# Tuning a nanobody against RecX

The target is regulatory protein RecX from an unclassified Chloroflexota bacterium: MQENSEGLLDNDETILVMVHKRIRKRAGYDLDSEDITRALGELGYPLTEDEVLEGLGHLKREGYIRAFEDTDETVRRNPRIVRYWGLEITPEGAMKAIDLMNQFRYGA

The starting nanobody, numbered sequentially along its chain: QVQLVESGGGLVQAGDSLRLSCAASGRTSSIFFMGWFRQAPGKERERVASINVISGRTDYADSVKGRFTISRDNAKRTLYLQMNTLKPEDTAVYYCAALSGSNEQYWGQGTQVTVSS

A model of the two together, with the target as the first chain:
């Protein structure tokens, strides 16, 4: 897994672009992490649920998304995230996603 | 910085209704997402209902659609869950939760709902 100098992993960038695309197309309900996993699989970019959760955590920490973390209460001192609910993209996240989509379209 | 306190839980019979309340205090102006979660013994916690307080979008778990209604009174800074046609499988501790625009999230202490058959 490769990291860029901004602390984002390659998966993080792909997940952010998917969040941006899905938020623009959602129809009357909030987006969650399972929606992202499914959408990536449908595009032929299969990430595991754990990889998606890890990437969403990075994006949240970096301020690119907002999301409610749903955690496994059996590990309360070091809770493991099992779902993100209510995904929203921040202005910074949207700008980054647009830049990344331009990179994907025109190459690096 | 935000405190959430649930109330309204109790013991009821199947078919009854209950209304849960969640009083929010502190720096509540930045809260944009709130929800009700529940956990029964031995089960994972599940989202019951949620509301995006900016857009007004609501969402519900399939098991409660048509029976439960989430609502919010901004003036009172209170989130409600109206639970109609209660079933024994609705028995759980119900938690209020909130998320701020700075990605800080808050939980209440929970209120027990017990539905006897």
């Amino acid at each position: 897994m490769q990291e860029n100098s901004e602390g984002l992993l390659d998966n993080d960038e792909t997940i952010l672009v998917m969040v941006h695309k899905r938020i623009r197309k959602r129809a009357g309900y909030d987006l969650d992490s399972e929606d992202i996993t499914r959408a990536l699989g449908e595009l032929g970019y299969p990430l595991t649920e754990d990889e998606v959760l890890e990437g969403l955590g990075h994006l949240k920490r970096e301020g690119y998304i907002r999301a409610f973390e749903d955690t496994d209460e059996t590990v309360r001192r070091n809770p493991r995230i099992v779902r993100y609910w209510g995904l929203e993209i921040t202005p910074e996240g949207a700008m980054k996603a647009i830049d990344l989509m331009n990179q994907f379209r025109y190459g690096a | 910085q935000v405190q959430l306190v649930e109330s309204g839980g109790g013991l009821v019979q199947a078919g009854d209704s209950l209304r849960l309340s969640c009083a929010a205090s502190g720096r509540t102006s930045s809260i944009f997402f709130m929800g009700w979660f529940r956990q029964a013994p031995g089960k994972e916690r599940e989202r019951v209902a949620s509301i995006n307080v900016i857009s007004g979008r609501t969402d519900y778990a399939d098991s409660v659609k048509g029976r439960f209604t989430i609502s919010r009174d901004n003036a009172k800074r209170t989130l409600y869950l109206q639970m109609n046609t209660l079933k024994p499988e609705d028995t759980a501790v119900y938690y209020c939760a909130a998320l701020s625009g700075s990605n800080e999230q808050y939980w209440g202490q929970g209120t027990q709902v017990t539905v006897s058959s």

Every structure and binding outcome here is computed, not measured.

## Trial 1

Q: Would you expect F33->Y, D59->V and L99->E to destabilise the complex?

A: Yes, it is likely much less stable. Binder F33 (CDR1) and L99 (CDR3) originally flank target F68, while D59 (CDR2) grazes target Y29 and D30. The variant finds no reliable placement. Burying a charge beside F68 may be costly, but the swaps cannot be separated. The starting design remains the parent.

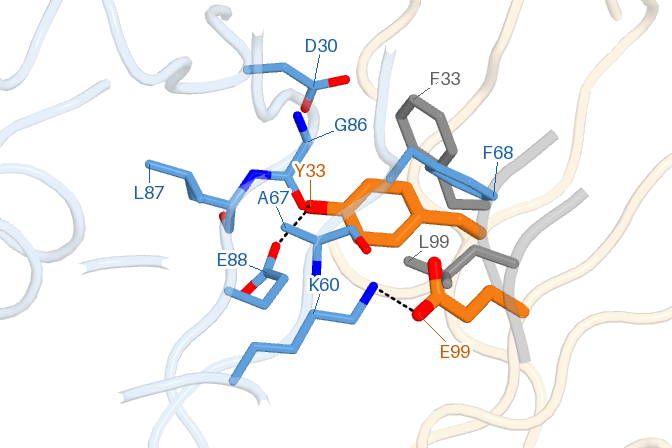
F33->Y and L99->E near target A67, F68 and G86, with old side chains gray, new ones orange and target residues blue. In every panel, a dashed line is a polar contact in that particular model; only those that persist from model to model count as bonds in the text.

## Trial 2

Q: Will G101->K in CDR3 let the binder engage the target more strongly?

A: Yes, far more strongly in the prediction. The backbone hydrogen bond to target R66 survives, and the new side chain lies against that arginine. Both are positive, so the gain probably comes from added contact or a less floppy loop. This becomes the parent.

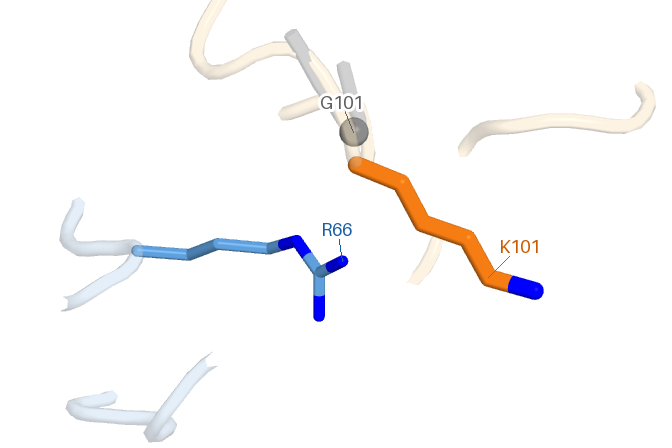
G101->K beside target R66.

## Trial 3

Q: Good or bad for binding: F33->Y, L99->F and N103->S?

A: Very bad, as modelled. The parent's F33 touches target F68, W85 and G86, and its CDR3 residue N103 hydrogen-bonds to the backbone of target I65 and A67. Serine may be too short for that job and the larger rings may crowd F68, though no dependable pose emerges.

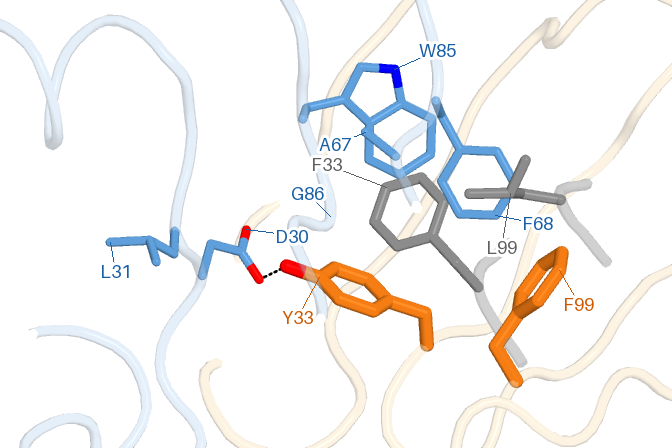
F33->Y and L99->F around target A67, F68 and W85.

## Trial 4

Q: Would you expect F32->Y in CDR1 to destabilise the complex?

A: No, stability likely stays the same. Either ring rests against target R66 and E88. Tyrosine adds a hydrogen bond to the target's G86 backbone, perhaps only repaying the cost of shedding water. The parent keeps F32.

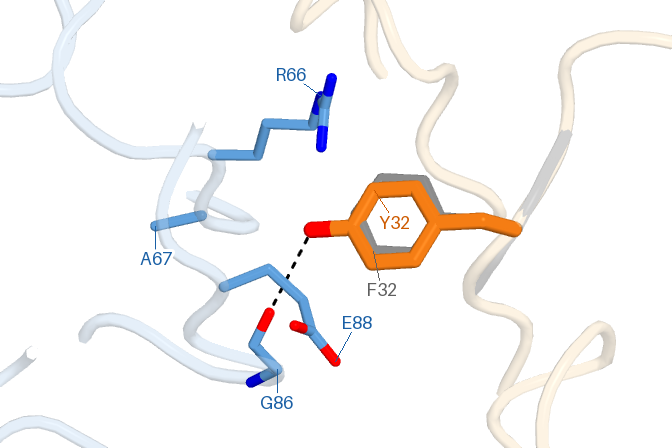
F32->Y among target R66, G86 and E88.

## Trial 5

Q: Will S55->T in CDR2 strengthen engagement?

A: No, predicted binding weakens. Neither residue makes lasting contact with the target, but binder R57 loses its salt bridge to target D30. The added methyl may shift the loop.

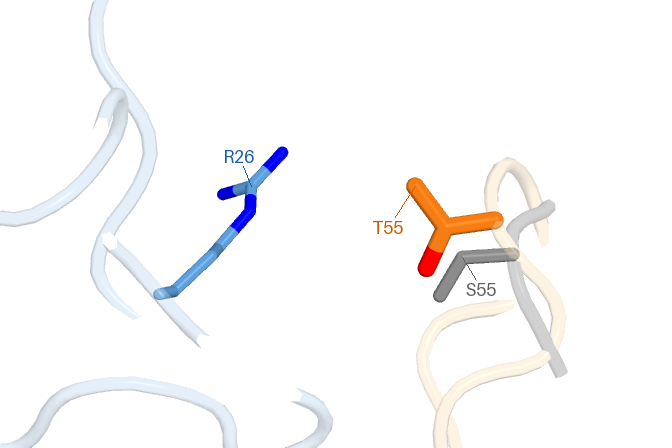
S55->T near target R26.

## Trial 6

Q: Good or bad for binding: F32->D, F33->I and S100->Q?

A: Bad, by prediction. Binder D32 forms a salt bridge with target R66, and Q100 (CDR3) gains a backbone hydrogen bond to it. However, I33 retains F68 without reaching target W85 or G86, and CDR2 loses links to target G28, D30 and E88. These gains, and new framework contacts, apparently cannot make up for the losses.

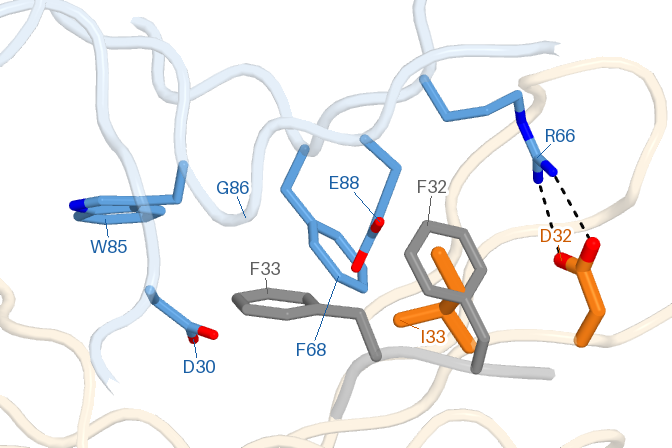
F32->D and F33->I near target R66, F68, W85 and E88.

## Trial 7

Q: Would you expect S50->G and L99->F to destabilise the complex?

A: Yes, probably severely, and no convincing pose remains. Binder S50 has no steady partner, whereas L99 fits against target A67 and F68. Phenylalanine may overfill that space, or glycine may loosen CDR2.

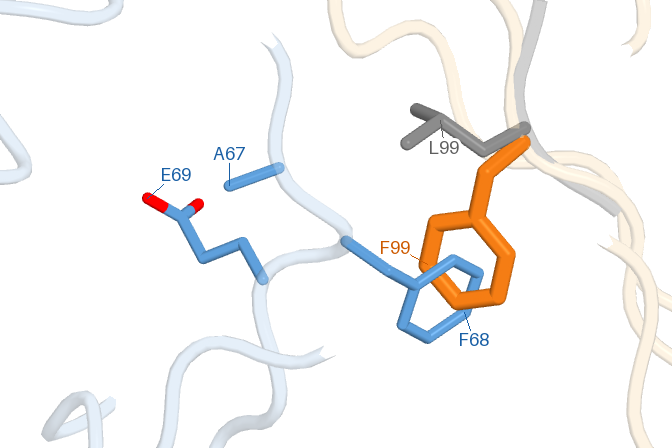
L99->F overlaid on the parent's pose, by target A67, F68 and E69.

## Trial 8

Q: Will F33->V and S100->N strengthen engagement?

A: No, it is predicted to be far weaker. Binder position 100 only skims target R66 either way. Valine gives up the ring's contacts with target F68, W85 and G86 and merely brushes D30, making it the likelier cause.

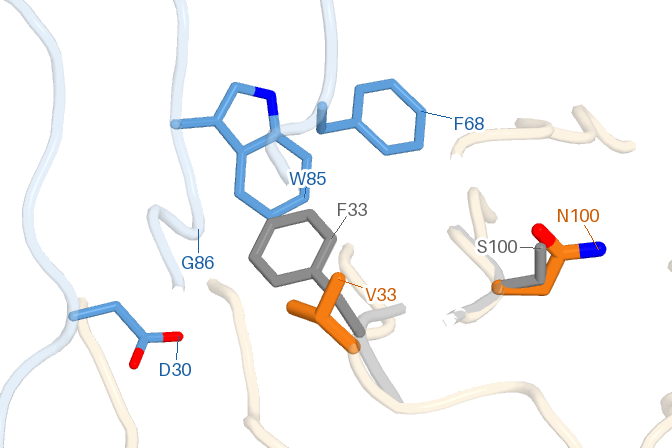
F33->V and S100->N with target D30, F68, W85 and G86.

## Trial 9

Q: Good or bad for binding: R57->T and Q105->Y?

A: Very bad in the model, with no reliable placement. The parent's R57 (CDR2) lies along target G28 and Y29 and pairs with D30. Its Q105 (CDR3) hydrogen-bonds to target K60 and the E69 backbone. Threonine may lack the reach, and tyrosine may fit glutamine's site poorly.

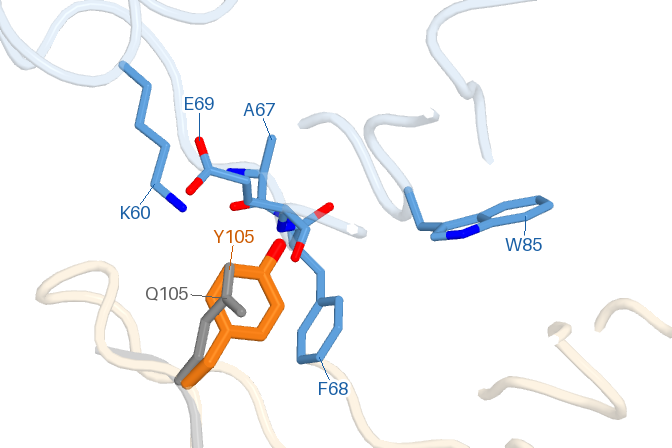
Q105->Y overlaid on the parent's pose, near target K60, F68 and E69.

## Trial 10

Q: Would you expect F33->L and L99->F to destabilise the complex?

A: Yes, a large loss is predicted, leaving the pose uncertain. These binder residues trade side chains around target F68, preserving overall hydrophobicity. That suggests shape matters at one or both sites.

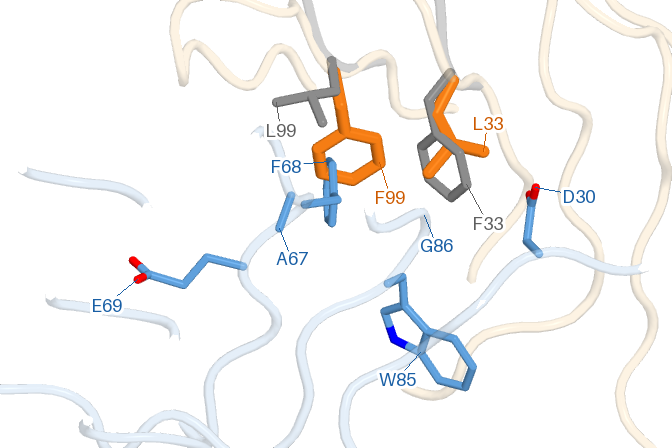
F33->L and L99->F overlaid on the parent's pose, around target F68 and W85.

## Trial 11

Q: Will L99->I strengthen engagement?

A: No, modelled binding is weaker. Both isomers touch target A67 and F68, so the contacts do not explain it. Isoleucine's branch close to the backbone may suit this stretch of CDR3 less well.

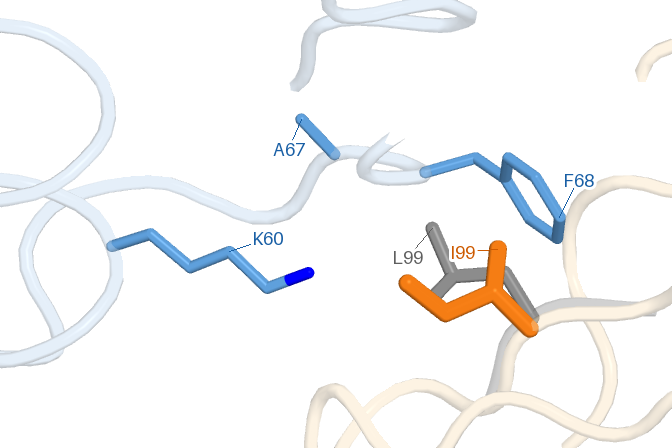
L99->I beside target A67 and F68.

## Trial 12

Q: Good or bad for binding: S29->D in CDR1 and I54->N in CDR2?

A: Good, according to the prediction. Neither position steadily touches the target before or after, so any explanation is indirect, perhaps a change in loop shape. Both swaps enter the new parent.

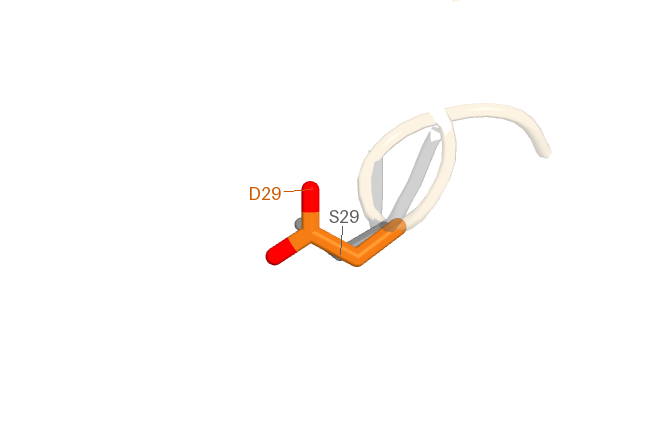
S29->D, with no target residue close enough to draw.

## Trial 13

Q: Would you expect A98->H and N103->K in CDR3 to destabilise the complex?

A: Yes, likely by a lot, and no settled pose appears. Binder A98 only grazes target F68, but N103 nestles between target K60 and R66. Lysine would bring like charges together and remove the amide suited to bonding with the target's backbone. Histidine's bulk may also contribute.

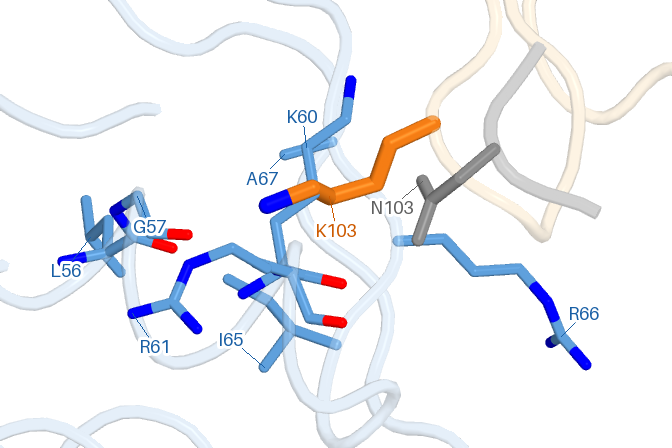
N103->K overlaid on the parent's pose, among target K60, I65, R66 and A67.

## Trial 14

Q: Will F33->H and N103->M strengthen engagement?

A: No, predicted binding falls sharply, without a trustworthy pose. Histidine offers a smaller, more polar ring to target F68 and W85. Methionine's side chain cannot replace asparagine's hydrogen bonds to target I65 and A67. Either could be responsible.

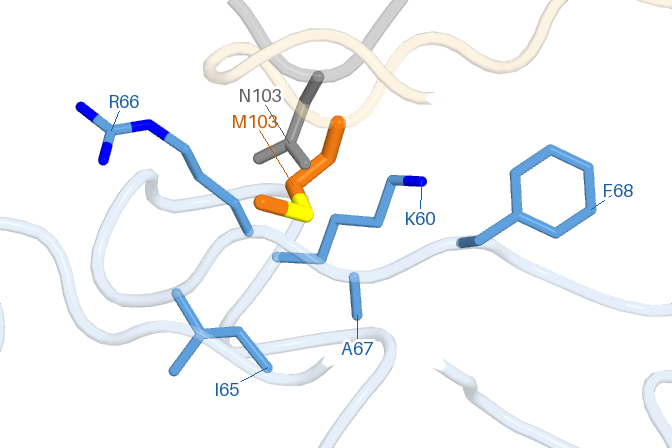
N103->M overlaid on the parent's pose, near target K60, I65 and A67.

## Trial 15

Q: Good or bad for binding: R57->E and N103->D?

A: Very bad, as computed, and the placement is unresolved. The parent's R57 now pairs with target D30 and E88, both of which glutamate could repel. Aspartate at 103 might suit target K60 and R66, but its side chain cannot donate a hydrogen bond to the target's backbone.

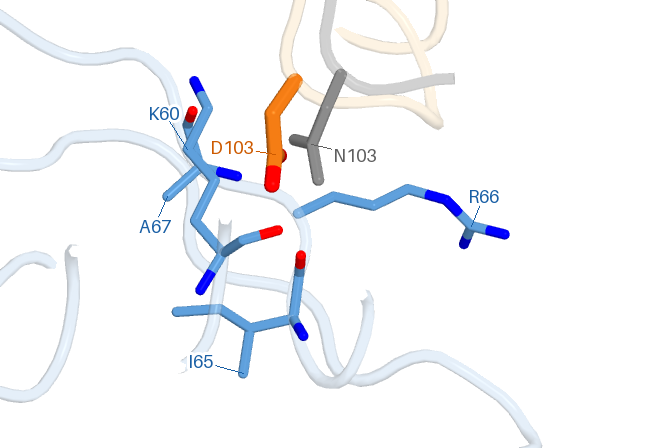
N103->D overlaid on the parent's pose, by target K60, I65, R66 and A67.

## Trial 16

Q: Would you expect A97->G and Y106->L in CDR3 to destabilise the complex?

A: Yes, it is likely far less stable. Glycine removes the methyl resting on target F68, while position 106 stays marginal. Binder R45 and Q105 also lose hydrogen bonds to target T71 and K60 respectively, suggesting a wider loosening.

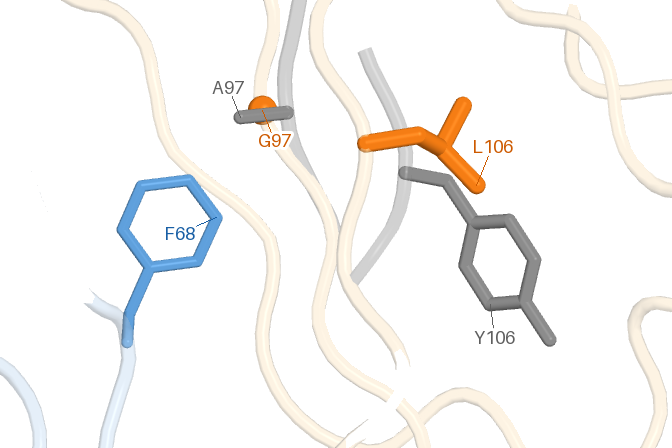
A97->G and Y106->L around target F68.

## Trial 17

Q: Will F32->Y, V53->L and R57->Y strengthen engagement?

A: Yes, predicted binding is stronger. Binder Y57 covers the target loop from R26 to Y29, giving up arginine's salt bridges but also its repulsion from R26. Binder N52 gains a hydrogen bond to target D30, and N103 takes over from Q105 in bonding to target K60.

Y32 again reaches the target's G86 backbone, and L53 (CDR2) makes no lasting contact. Since F32->Y alone was neutral earlier, Y57 is a plausible but unproven source of the gain. All three swaps join the parent.

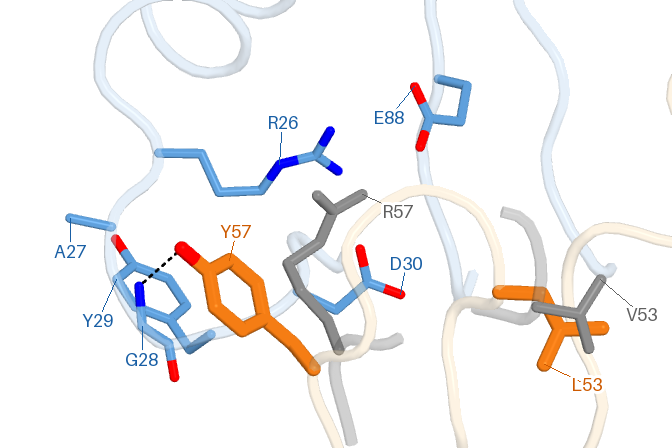
R57->Y and V53->L near the target's R26 to D30 loop and E88.

## Trial 18

Q: Good or bad for binding: K101->Y?

A: Neither, in the model. Tyrosine lies against target R66 and keeps the backbone hydrogen bond just as lysine does, suggesting that charge is unimportant here. The parent keeps K101.

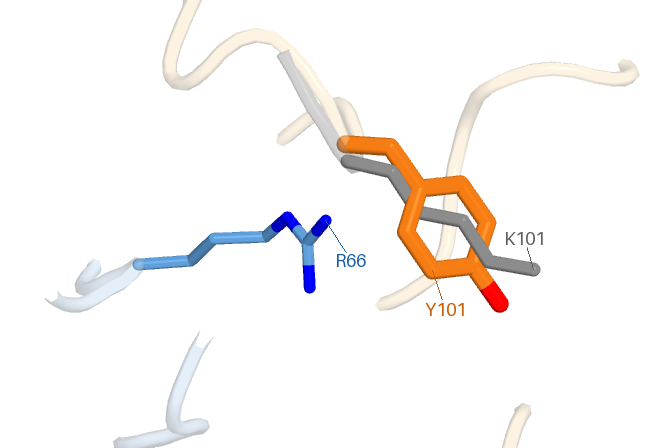
K101->Y beside target R66.

## Trial 19

Q: Would you expect L99->A to destabilise the complex?

A: No, stability is likely unchanged. Alanine still touches target F68 but leaves A67, whose backbone gains a hydrogen bond from binder Y32. Binder N103 loses its bond to target K60. Leucine's bulk seems dispensable, though the parent retains it.

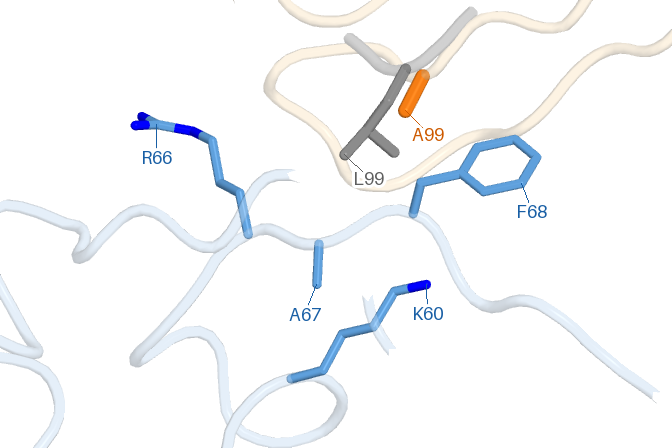
L99->A near target A67 and F68.

## What this target wants

The best design comes from trial 17 and is predicted to bind far better than the start, with a confidently modelled interface. It carries S29->D, F32->Y, V53->L, I54->N, R57->Y and G101->K.

Its sequence: QVQLVESGGGLVQAGDSLRLSCAASGRTDSIYFMGWFRQAPGKERERVASINLNSGYTDYADSVKGRFTISRDNAKRTLYLQMNTLKPEDTAVYYCAALSKSNEQYWGQGTQVTVSS

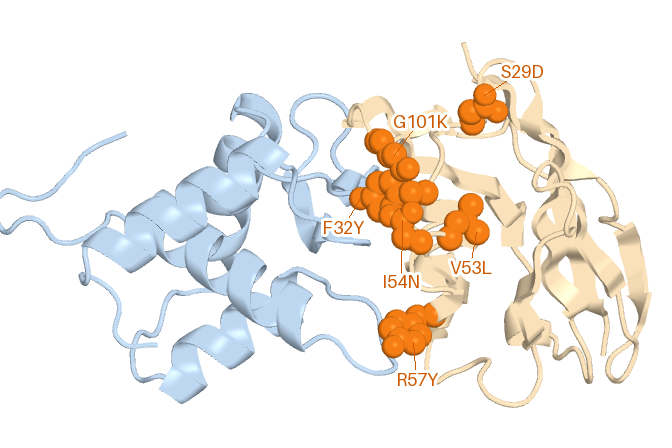
The final complex, target pale blue and binder pale orange, with changed side chains as orange spheres.

The predictions favor a snug hydrophobic surround for target F68 and W85, supplied by binder F33, A97, L99 and framework F37 and W107. Leucine or alanine serves at 99. Along the neighboring target backbone, they favor the amides of binder N103 and Q105.

Around target R66, the models accept phenylalanine or tyrosine at binder 32 and favor lysine or tyrosine over glycine at 101. At the edges, binder Y57 covers the target's R26 loop, N52 bonds to target D30 and E88, and framework R45 pairs with target D70 and E73.

The predictions disfavor isoleucine at binder 99 and threonine at 55. They also caution against replacing F33, A97, N103 or Q105, or putting phenylalanine or glutamate at 99, although those swaps appear only in combinations.